# Tuning an antibody Fv against a ubiquitin Mut7-C domain-containing protein

Target, from Anaerolineae (possibly one domain of the full protein): MVEVRVFGALWEHLEPRLELDLERCDVSVADLIARLGIDPAEVGIVTVDGRQSNFDKFVPASCRVCIFPLMSGG

Starting Fv: VH: QVQLVQSGAEVKKPGASVKVSCKASGYTFTDYSMHWVRQAPGQGLEWMGRIDPDDGETKYAPRLQDRVTMTRDTSTSTVYMELSSLRSEDTAVYYCARLSSYEPAYWGQGTTVTVSS VL: DVVMTQSPLSLPVTLGQPASISCKSSQSLVEDNLPILINWFQQRPGQSPRRLIYWASTLDSGVPDRFSGSGSGTDFTLKISRVEAEDVGVYYCMQRYQVPPTFGQGTRLEIK

This is the structural model for those sequences.
């Protein structure tokens, strides 16, 4: 089971937490971002089980993916 | 410029093994998985597996997992695919490919492996 | 394994005319929480494959906009609005939703 959590004011309209069954799937962080309708340019950091990940990384079948926005006003 | 350069053609006997190399250049090697896809003469494409060069994690097609091993050498930016217990039906062109989910895809030039007695 | 079935297998087309290639999966490839994980590839004679489309309908970089993809569920389509001489080759769909990723058997496009 993959848990996806989205943080940030720009994405308040999105479900803040999604659970996905990816047991037979081989999906990337980019696939998840695309599914959520998130603009990749607005993404700051993605973590997979607490470790920073790039967009092309395949996600484990059991993990937590957290998506954080760029720091605004930086 | 992204390039994937594969080792040369191989002729093998049934029961032998073959190891094909794929040297990557023009990008950060550890940021992208490398896939292997083969094509028998006059046939379509078959996915064999992938390797994540960052940690060496692999995923193989179930039909081949008992015979295929993929490895990498980060110091030379090279991935390897080894297929053991070769049969005549393993005669094919073997491609490495950087198949990003969304960035441009790149393919090696292919390596012909011929298995004949 | 998911079986991908292409039609037609041979597609003779007059230069400048449209072409359409169908790809059907043996099971639904729609997952509510994922995009449609369908790729299309072109293989010109004597060359390595080249990706044209990912996520069923998104054009890969450097691919002419006369190519387009569509579909959902089990039915997917690649279209070429006006066929050019350089389009000769074999076209493959691929699903990467389930492991192992699987390809269609190919559609040979020829200029008649």
């Amino acid at each position: 089971m993959v848990e996806v959590r989205v943080f940030g004011a720009l994405w308040e309209h999105l479900e803040p937490r999604l659970e996905l069954d990816l047991e037979r799937c081989d999906v990337s962080v980019a696939d998840l971002i695309a599914r959520l309708g998130i603009d990749p340019a607005e993404v700051g950091i993605v973590t997979v089980d607490g470790r920073q990940s790039n967009f092309d990384k395949f996600v484990p079948a059991s993990c937590r993916v957290c998506i954080f926005p760029l720091m605004s006003g930086g | 410029q992204v390039q994937l350069v594969q080792s040369g053609a191989e002729v093998k006997k049934p029961g032998a093994s073959v190891k094909v190399s794929c040297k990557a250049s023009g990008y950060t090697f550890t940021d992208y998985s490398m896939h292997w896809v083969r094509q028998a003469p006059g046939q379509g494409l078959e996915w064999m597996g992938r390797i994540d060069p960052d940690d060496g994690e692999t995923k193989y097609a179930p039909r081949l997992q008992d015979r295929v091993t993929m490895t990498r050498d980060t110091s030379t930016s090279t991935v390897y695919m080894e297929l053991s217990s070769l049969r005549s039906e393993d005669t094919a062109v073997y491609y490495c490919a950087r198949l990003s989910s969304y960035e441009p895809a790149y393919w090696g030039q292919g390596t012909t492996v011929t298995v004949s007695s | 394994d998911v079986v991908m079935t292409q039609s037609p297998l041979s597609l003779p087309v007059t230069l400048g005319q449209p072409a359409s290639i169908s790809c059907k999966s043996s099971q639904s490839l729609v997952e509510d929480n994922l995009p449609i994980l369908i790729n299309w590839f072109q293989q010109r004679p004597g060359q390595s494959p080249r990706r044209l489309i990912y996520w069923a309908s998104t054009l890969d970089s450097g691919v002419p906009d006369r190519f387009s993809g569509s579909g959902s569920g089990t039915d997917f389509t690649l279209k070429i609005s006006r066929v050019e001489a350089e389009d000769v080759g074999v076209y493959y769909c691929m699903q990467r939703y389930q492991v192992p990723p699987t390809f269609g058997q190919g559609t040979r496009l020829e200029i008649k």

The site on the target is mostly loop, with a helix along one side. The heavy chain meets the loop from Asn54 to Phe58, which offers an acid (Asp56), a base (Lys57) and an aromatic ring (Phe58) in a row. The light chain covers much of the stretch from Leu20 to Val27, plus the helical Asp31, Ala34 and Arg35. Target Asp26 starts out paired with two heavy-chain bases.

All the structures and outcomes below are computed from predicted complexes, not measured. Numbering is sequential along each chain, and "the template" means the best design so far.

1. Relative to the starting template, heavy-chain Ser33→Arg, Ser100→Lys and Tyr102→Pro greatly weaken the predicted association. In the template, Ser33 rests against target Phe58, Ser100 hydrogen-bonds to target Asp56, and Tyr102 covers target Ala30 and Phe55. The variant cannot be placed reliably, so its contacts are unknown. Long cations may not fit where the serines sit, and proline removes an aromatic surface while restricting the CDR-H3 backbone.

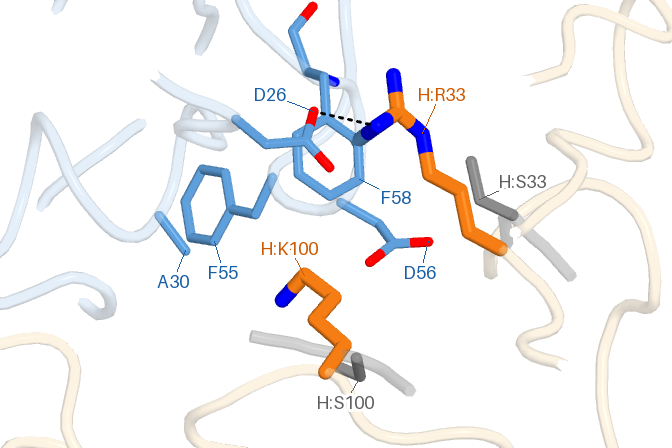
Heavy-chain Ser33→Arg and Ser100→Lys, with old side chains in gray, new ones in orange, and target residues including Asp56 and Phe58 in blue. In every panel, a dashed line is a polar contact in that particular model; the discussion ignores those that don't recur across predictions.

2. Binding is next modelled for heavy-chain Lys59→Asn with light-chain Leu37→Glu, which hurt it badly. Lys59 forms a salt bridge with target Asp26, and Leu37 lies against target Asp31. No dependable pose emerges, but the charges suggest an explanation: one mutation takes a cation away from a target acid, and the other puts an anion beside one.

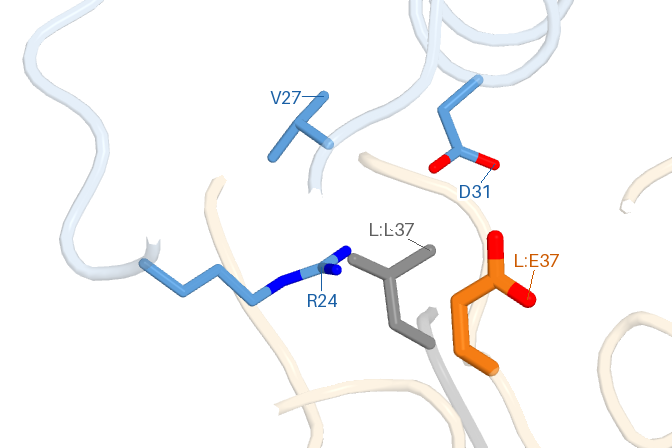
Light-chain Leu37→Glu with target Arg24, Val27 and Asp31.

3. The model estimates that heavy-chain Asp31→Ser, Asp54→Val and Ser100→His boost binding, and this variant becomes the template. Position 31 gives up its backbone hydrogen bond to target Asn54, position 54 loses its salt bridge to target Lys57, and His100 leans on target Asp56 where serine made a hydrogen bond. Heavy-chain Lys59 and Ser101 also lose polar contacts. In exchange, heavy-chain Thr30 bonds to target Asn54, and Ser33 gains hydrogen bonds with target Asp56. CDR-H1 may seat better with less negative charge near Asp56, though no single mutation can be credited.

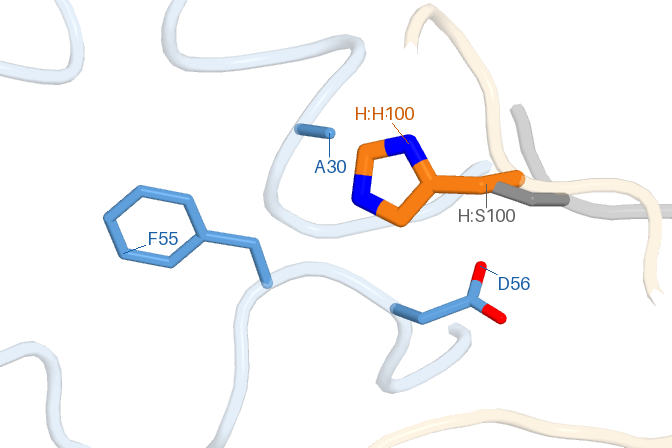
Heavy-chain Ser100→His with target Ala30, Phe55 and Asp56.

4. Predicted affinity for the heavy-chain Ser31→Arg, Arg50→Tyr and Asp52→Phe variant goes down sharply. Ser31 only grazes the target, but Arg50 pairs with target Asp26 and lies against Phe58, while Asp52 pairs with target Lys57. The variant has no trustworthy pose. Replacing both charged partners with neutral rings is a likely cause.

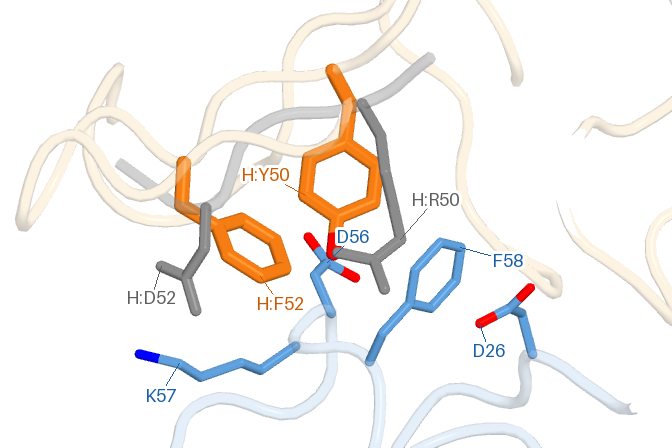
Heavy-chain Asp52→Phe and Arg50→Tyr with target Asp26, Asp56, Lys57 and Phe58.

5. If heavy-chain Tyr32→His is applied, binding is expected to go down. Either ring sits against target Asp56, but with histidine the neighboring Ser33 loses its hydrogen bond to the Asp56 backbone. A regained bond from heavy-chain Ser101 to target Ser28 apparently does not compensate. The larger tyrosine may help hold CDR-H1 in position.

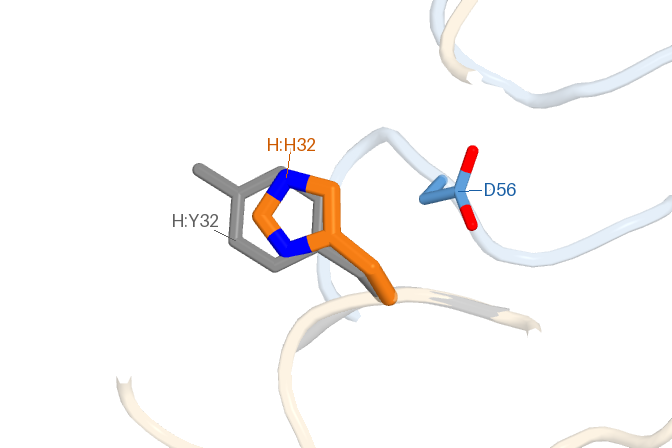
Heavy-chain Tyr32→His with target Asp56.

6. When heavy-chain Tyr32→Leu is introduced into the template, predicted binding declines steeply. Leucine still touches target Asp56, and some contacts appear elsewhere. However, heavy-chain Ser33 again loses its bond to the Asp56 backbone, and Thr30 loses its bond to target Asn54. A branched aliphatic side chain seems to support this loop even less well than histidine.

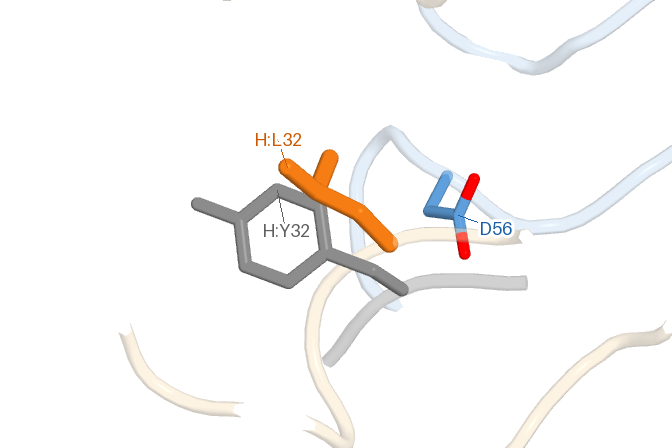
Heavy-chain Tyr32→Leu with target Asp56.

7. Relative to the template, heavy-chain Ser31→Phe and His100→Leu with light-chain Tyr97→Glu greatly weaken the computed association. Phe31 makes a backbone hydrogen bond to target Asn54, and Leu100 stays against target Asp56, but the same Thr30 and Ser33 bonds disappear as in variant 6. Glu97 merely brushes target Arg24 and Cys25, whereas tyrosine sat firmly on Cys25. Either the disturbed CDR-H1 or the lost packing could be responsible.

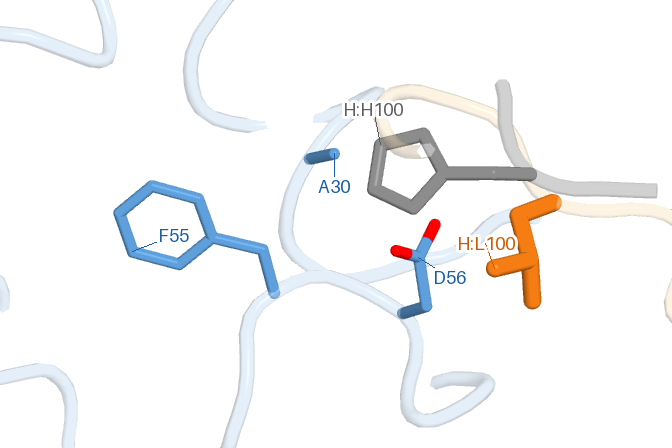
Heavy-chain His100→Leu with target Ala30, Phe55 and Asp56.

8. Binding is computed for heavy-chain Asp52→Trp, Asp55→Gln and Lys59→Asn, which hurt it severely. Both aspartates form salt bridges with target Lys57 in the template, while Lys59 now hardly reaches target Asp26. The variant's placement is too uncertain to read contacts from. Plausibly, Lys57 is left short of acidic partners and tryptophan crowds the site.

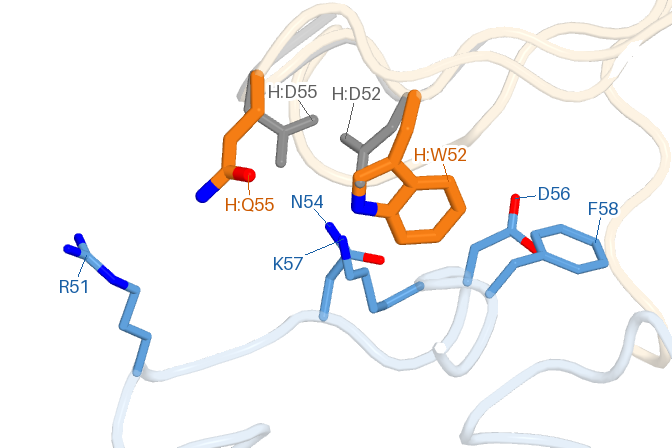
Heavy-chain Asp52→Trp and Asp55→Gln laid onto the template's pose, with target residues including Asn54, Asp56 and Lys57.

9. The model estimates that heavy-chain Ser33→Thr with light-chain Tyr97→Leu boosts binding, and both are carried forward. Thr33 keeps serine's hydrogen bonds with target Asp56 and its contact with Phe58, while adding a methyl group. Leu97 still covers target Cys25 and gains a backbone-to-backbone hydrogen bond with Asp26. Heavy-chain Asp55 loses its bridge to target Lys57, and light-chain Val99 its bond to target Arg24. A snugger fit at either mutated position could explain the gain.

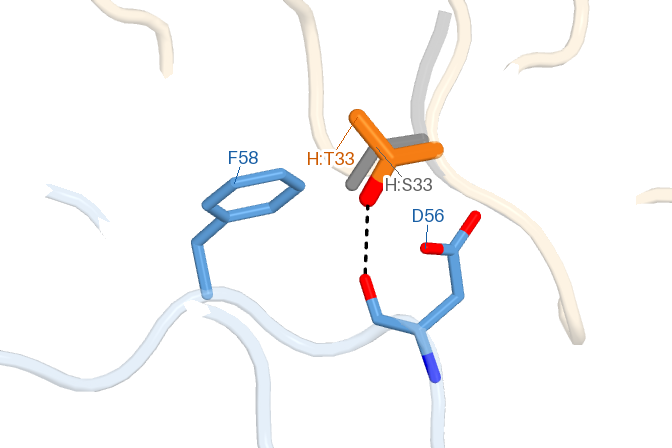
Heavy-chain Ser33→Thr with target Asp56 and Phe58.

10. Predicted affinity for the variant with heavy-chain Tyr32→Glu and light-chain Pro35→Leu and Leu37→Phe goes down. Glu32 puts a negative charge close to target Asp56, which probably repels it. The larger light-chain residues keep their contacts on the target helix, and Phe37 also reaches target Val27. Their CDR-L1 neighbors, though, lose contacts with target Leu20, Val27 and Arg35, so both chains may contribute to the drop.

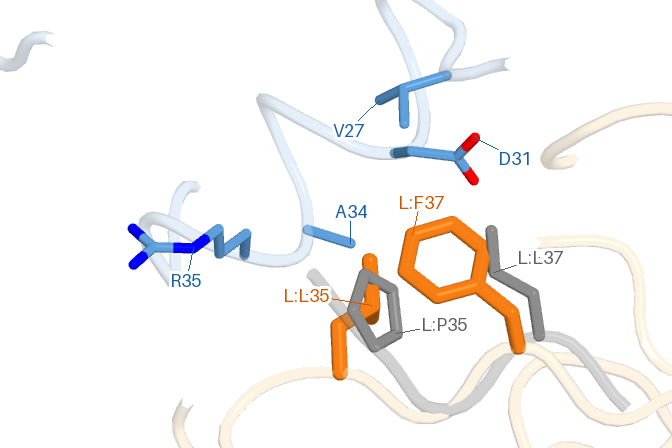
Light-chain Pro35→Leu and Leu37→Phe with target Val27, Asp31, Ala34 and Arg35.

11. If light-chain Leu34→Ile is applied, binding is expected to stay about flat, so the template keeps leucine. Both isomers nestle against target Leu22, Cys25 and Val27, and gains and losses elsewhere appear to cancel. This hydrophobic patch seems indifferent to where the side chain branches.

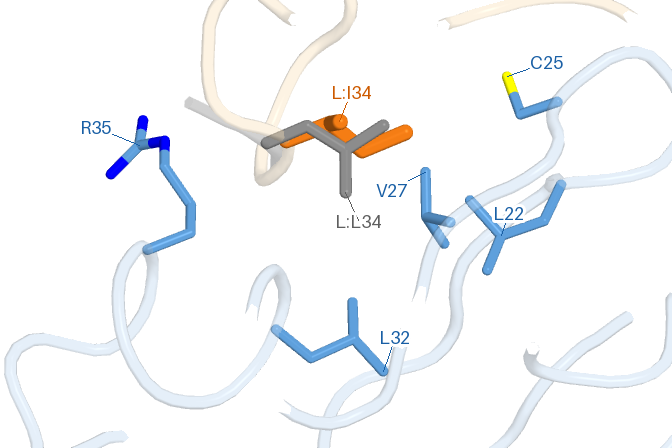
Light-chain Leu34→Ile with target residues including Leu22, Cys25 and Val27.

12. When light-chain Glu31→Asp is introduced, modelled binding holds roughly steady, and the template is unchanged. Glutamate lies against target Cys25, while the shorter aspartate keeps the charge but scarcely reaches it. That contact probably contributes little.

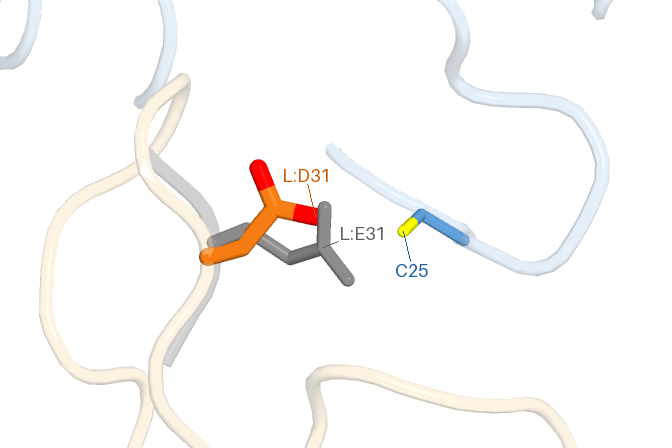
Light-chain Glu31→Asp with target Cys25.

13. Relative to the template, heavy-chain Arg50→Tyr alone greatly weakens the predicted association. Tyrosine keeps the contact with target Phe58 and even hydrogen-bonds to its backbone, but it cannot replace the salt bridge to target Asp26. CDR-H1 contacts shift too, with Tyr32 leaving target Asp56 and Thr33 leaving Phe58. Arginine seems to suit this spot because it supplies both a positive charge and a flat packing surface.

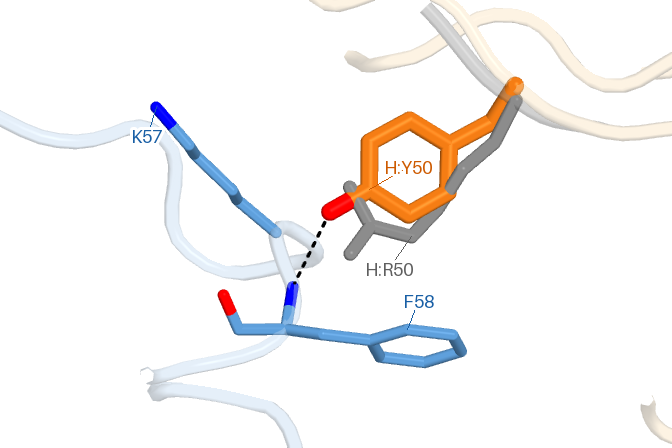
Heavy-chain Arg50→Tyr, with the old binder laid onto the new pose beside target Lys57 and Phe58.

14. Binding is modelled for light-chain Pro101→His, which helps it and joins the template. Proline has no consistent target contact, whereas histidine hydrogen-bonds to target Asp26. Light-chain Asp32 also gains a salt bridge to target Arg35, and heavy-chain Ser101 bonds to target Ser28, although CDR-L1 gives up some packing on target Leu20 and Asp31. The simplest reading is that an idle position now gives Asp26 another polar partner.

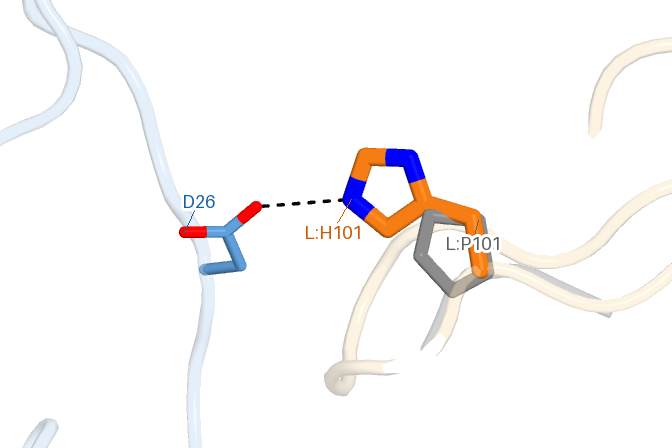
Light-chain Pro101→His with target Asp26.

15. The model estimates that heavy-chain His100→Ser with light-chain Leu34→Ile leaves binding essentially unchanged, and neither is kept. Ser100 trades histidine's packing for the original hydrogen bond to target Asp56. Ile34 matches leucine's contacts with target Val27 and Arg35. Since Leu34→Ile is also neutral alone, His100 is probably dispensable here, despite arriving in an improved variant.

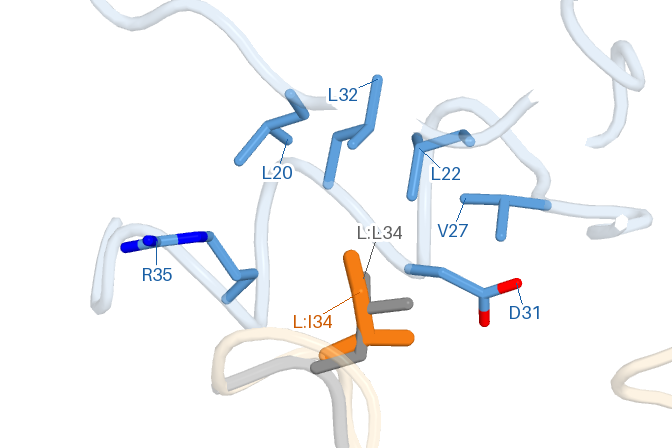
Light-chain Leu34→Ile with target residues including Leu22, Val27 and Arg35.

16. Predicted affinity for the heavy-chain Thr33→Gly and Ser101→Ala variant falls a long way. Gly33 retains its own backbone hydrogen bond to target Asp56, but lacks the side chain that bonded to the Asp56 backbone and touched Phe58. Ala101 loses serine's hydrogen bonds to target Ser28 and Asp31 and only skims Ala30. Both mutations remove a working hydroxyl, and glycine may also loosen the loop, but their shares cannot be separated.

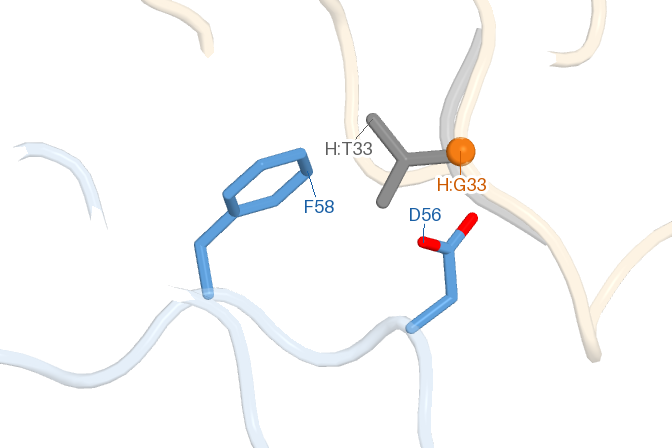
Heavy-chain Thr33→Gly with target Asp56 and Phe58.

The best design overall is variant 14, which has a confidently modelled interface and is predicted to bind far better than the start. It carries heavy-chain Asp31→Ser, Ser33→Thr, Asp54→Val and Ser100→His, plus light-chain Tyr97→Leu and Pro101→His.

Final Fv: VH: QVQLVQSGAEVKKPGASVKVSCKASGYTFTSYTMHWVRQAPGQGLEWMGRIDPVDGETKYAPRLQDRVTMTRDTSTSTVYMELSSLRSEDTAVYYCARLHSYEPAYWGQGTTVTVSS VL: DVVMTQSPLSLPVTLGQPASISCKSSQSLVEDNLPILINWFQQRPGQSPRRLIYWASTLDSGVPDRFSGSGSGTDFTLKISRVEAEDVGVYYCMQRLQVPHTFGQGTRLEIK

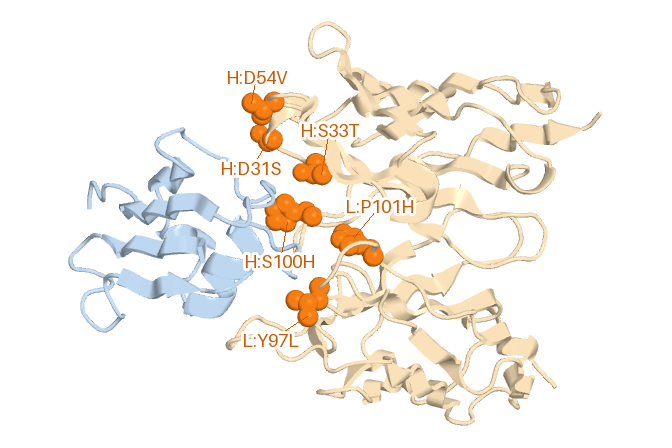
The final complex, with the target in pale blue, the binder in pale orange, and side chains that differ from the start as orange spheres.

Against this target, the predictions favor a matching partner for each of the site's main charges. Target Asp26 takes arginine at heavy-chain 50 and a hydrogen-bonding histidine at light-chain 101, the two choices there with single-mutation support. In the final model, target Lys57 pairs with heavy-chain Asp52 and Glu57, and target Arg35 with light-chain Asp32. Target Asp31 is met by light-chain Arg96 and Trp55 and by the hydroxyl of heavy-chain Ser101.

Along target Asn54 to Phe58, the predictions favor tyrosine at heavy-chain 32 and a small hydroxyl residue at 33, with the CDR-H1 hydrogen bonds intact. Over target Cys25 and Val27, they favor hydrophobic residues at light-chain 97 and 34. There is room for Leu or Ile at light-chain 34, Glu or Asp at light-chain 31, and probably His or Ser at heavy-chain 100.

They argue most directly against the tested replacements of heavy-chain Arg50 and Tyr32. On the weaker evidence of combined mutations, they also disfavor new acids beside target Asp31 or Asp56, aromatic bulk at heavy-chain 52, and stripping the hydroxyls from heavy-chain 33 and 101.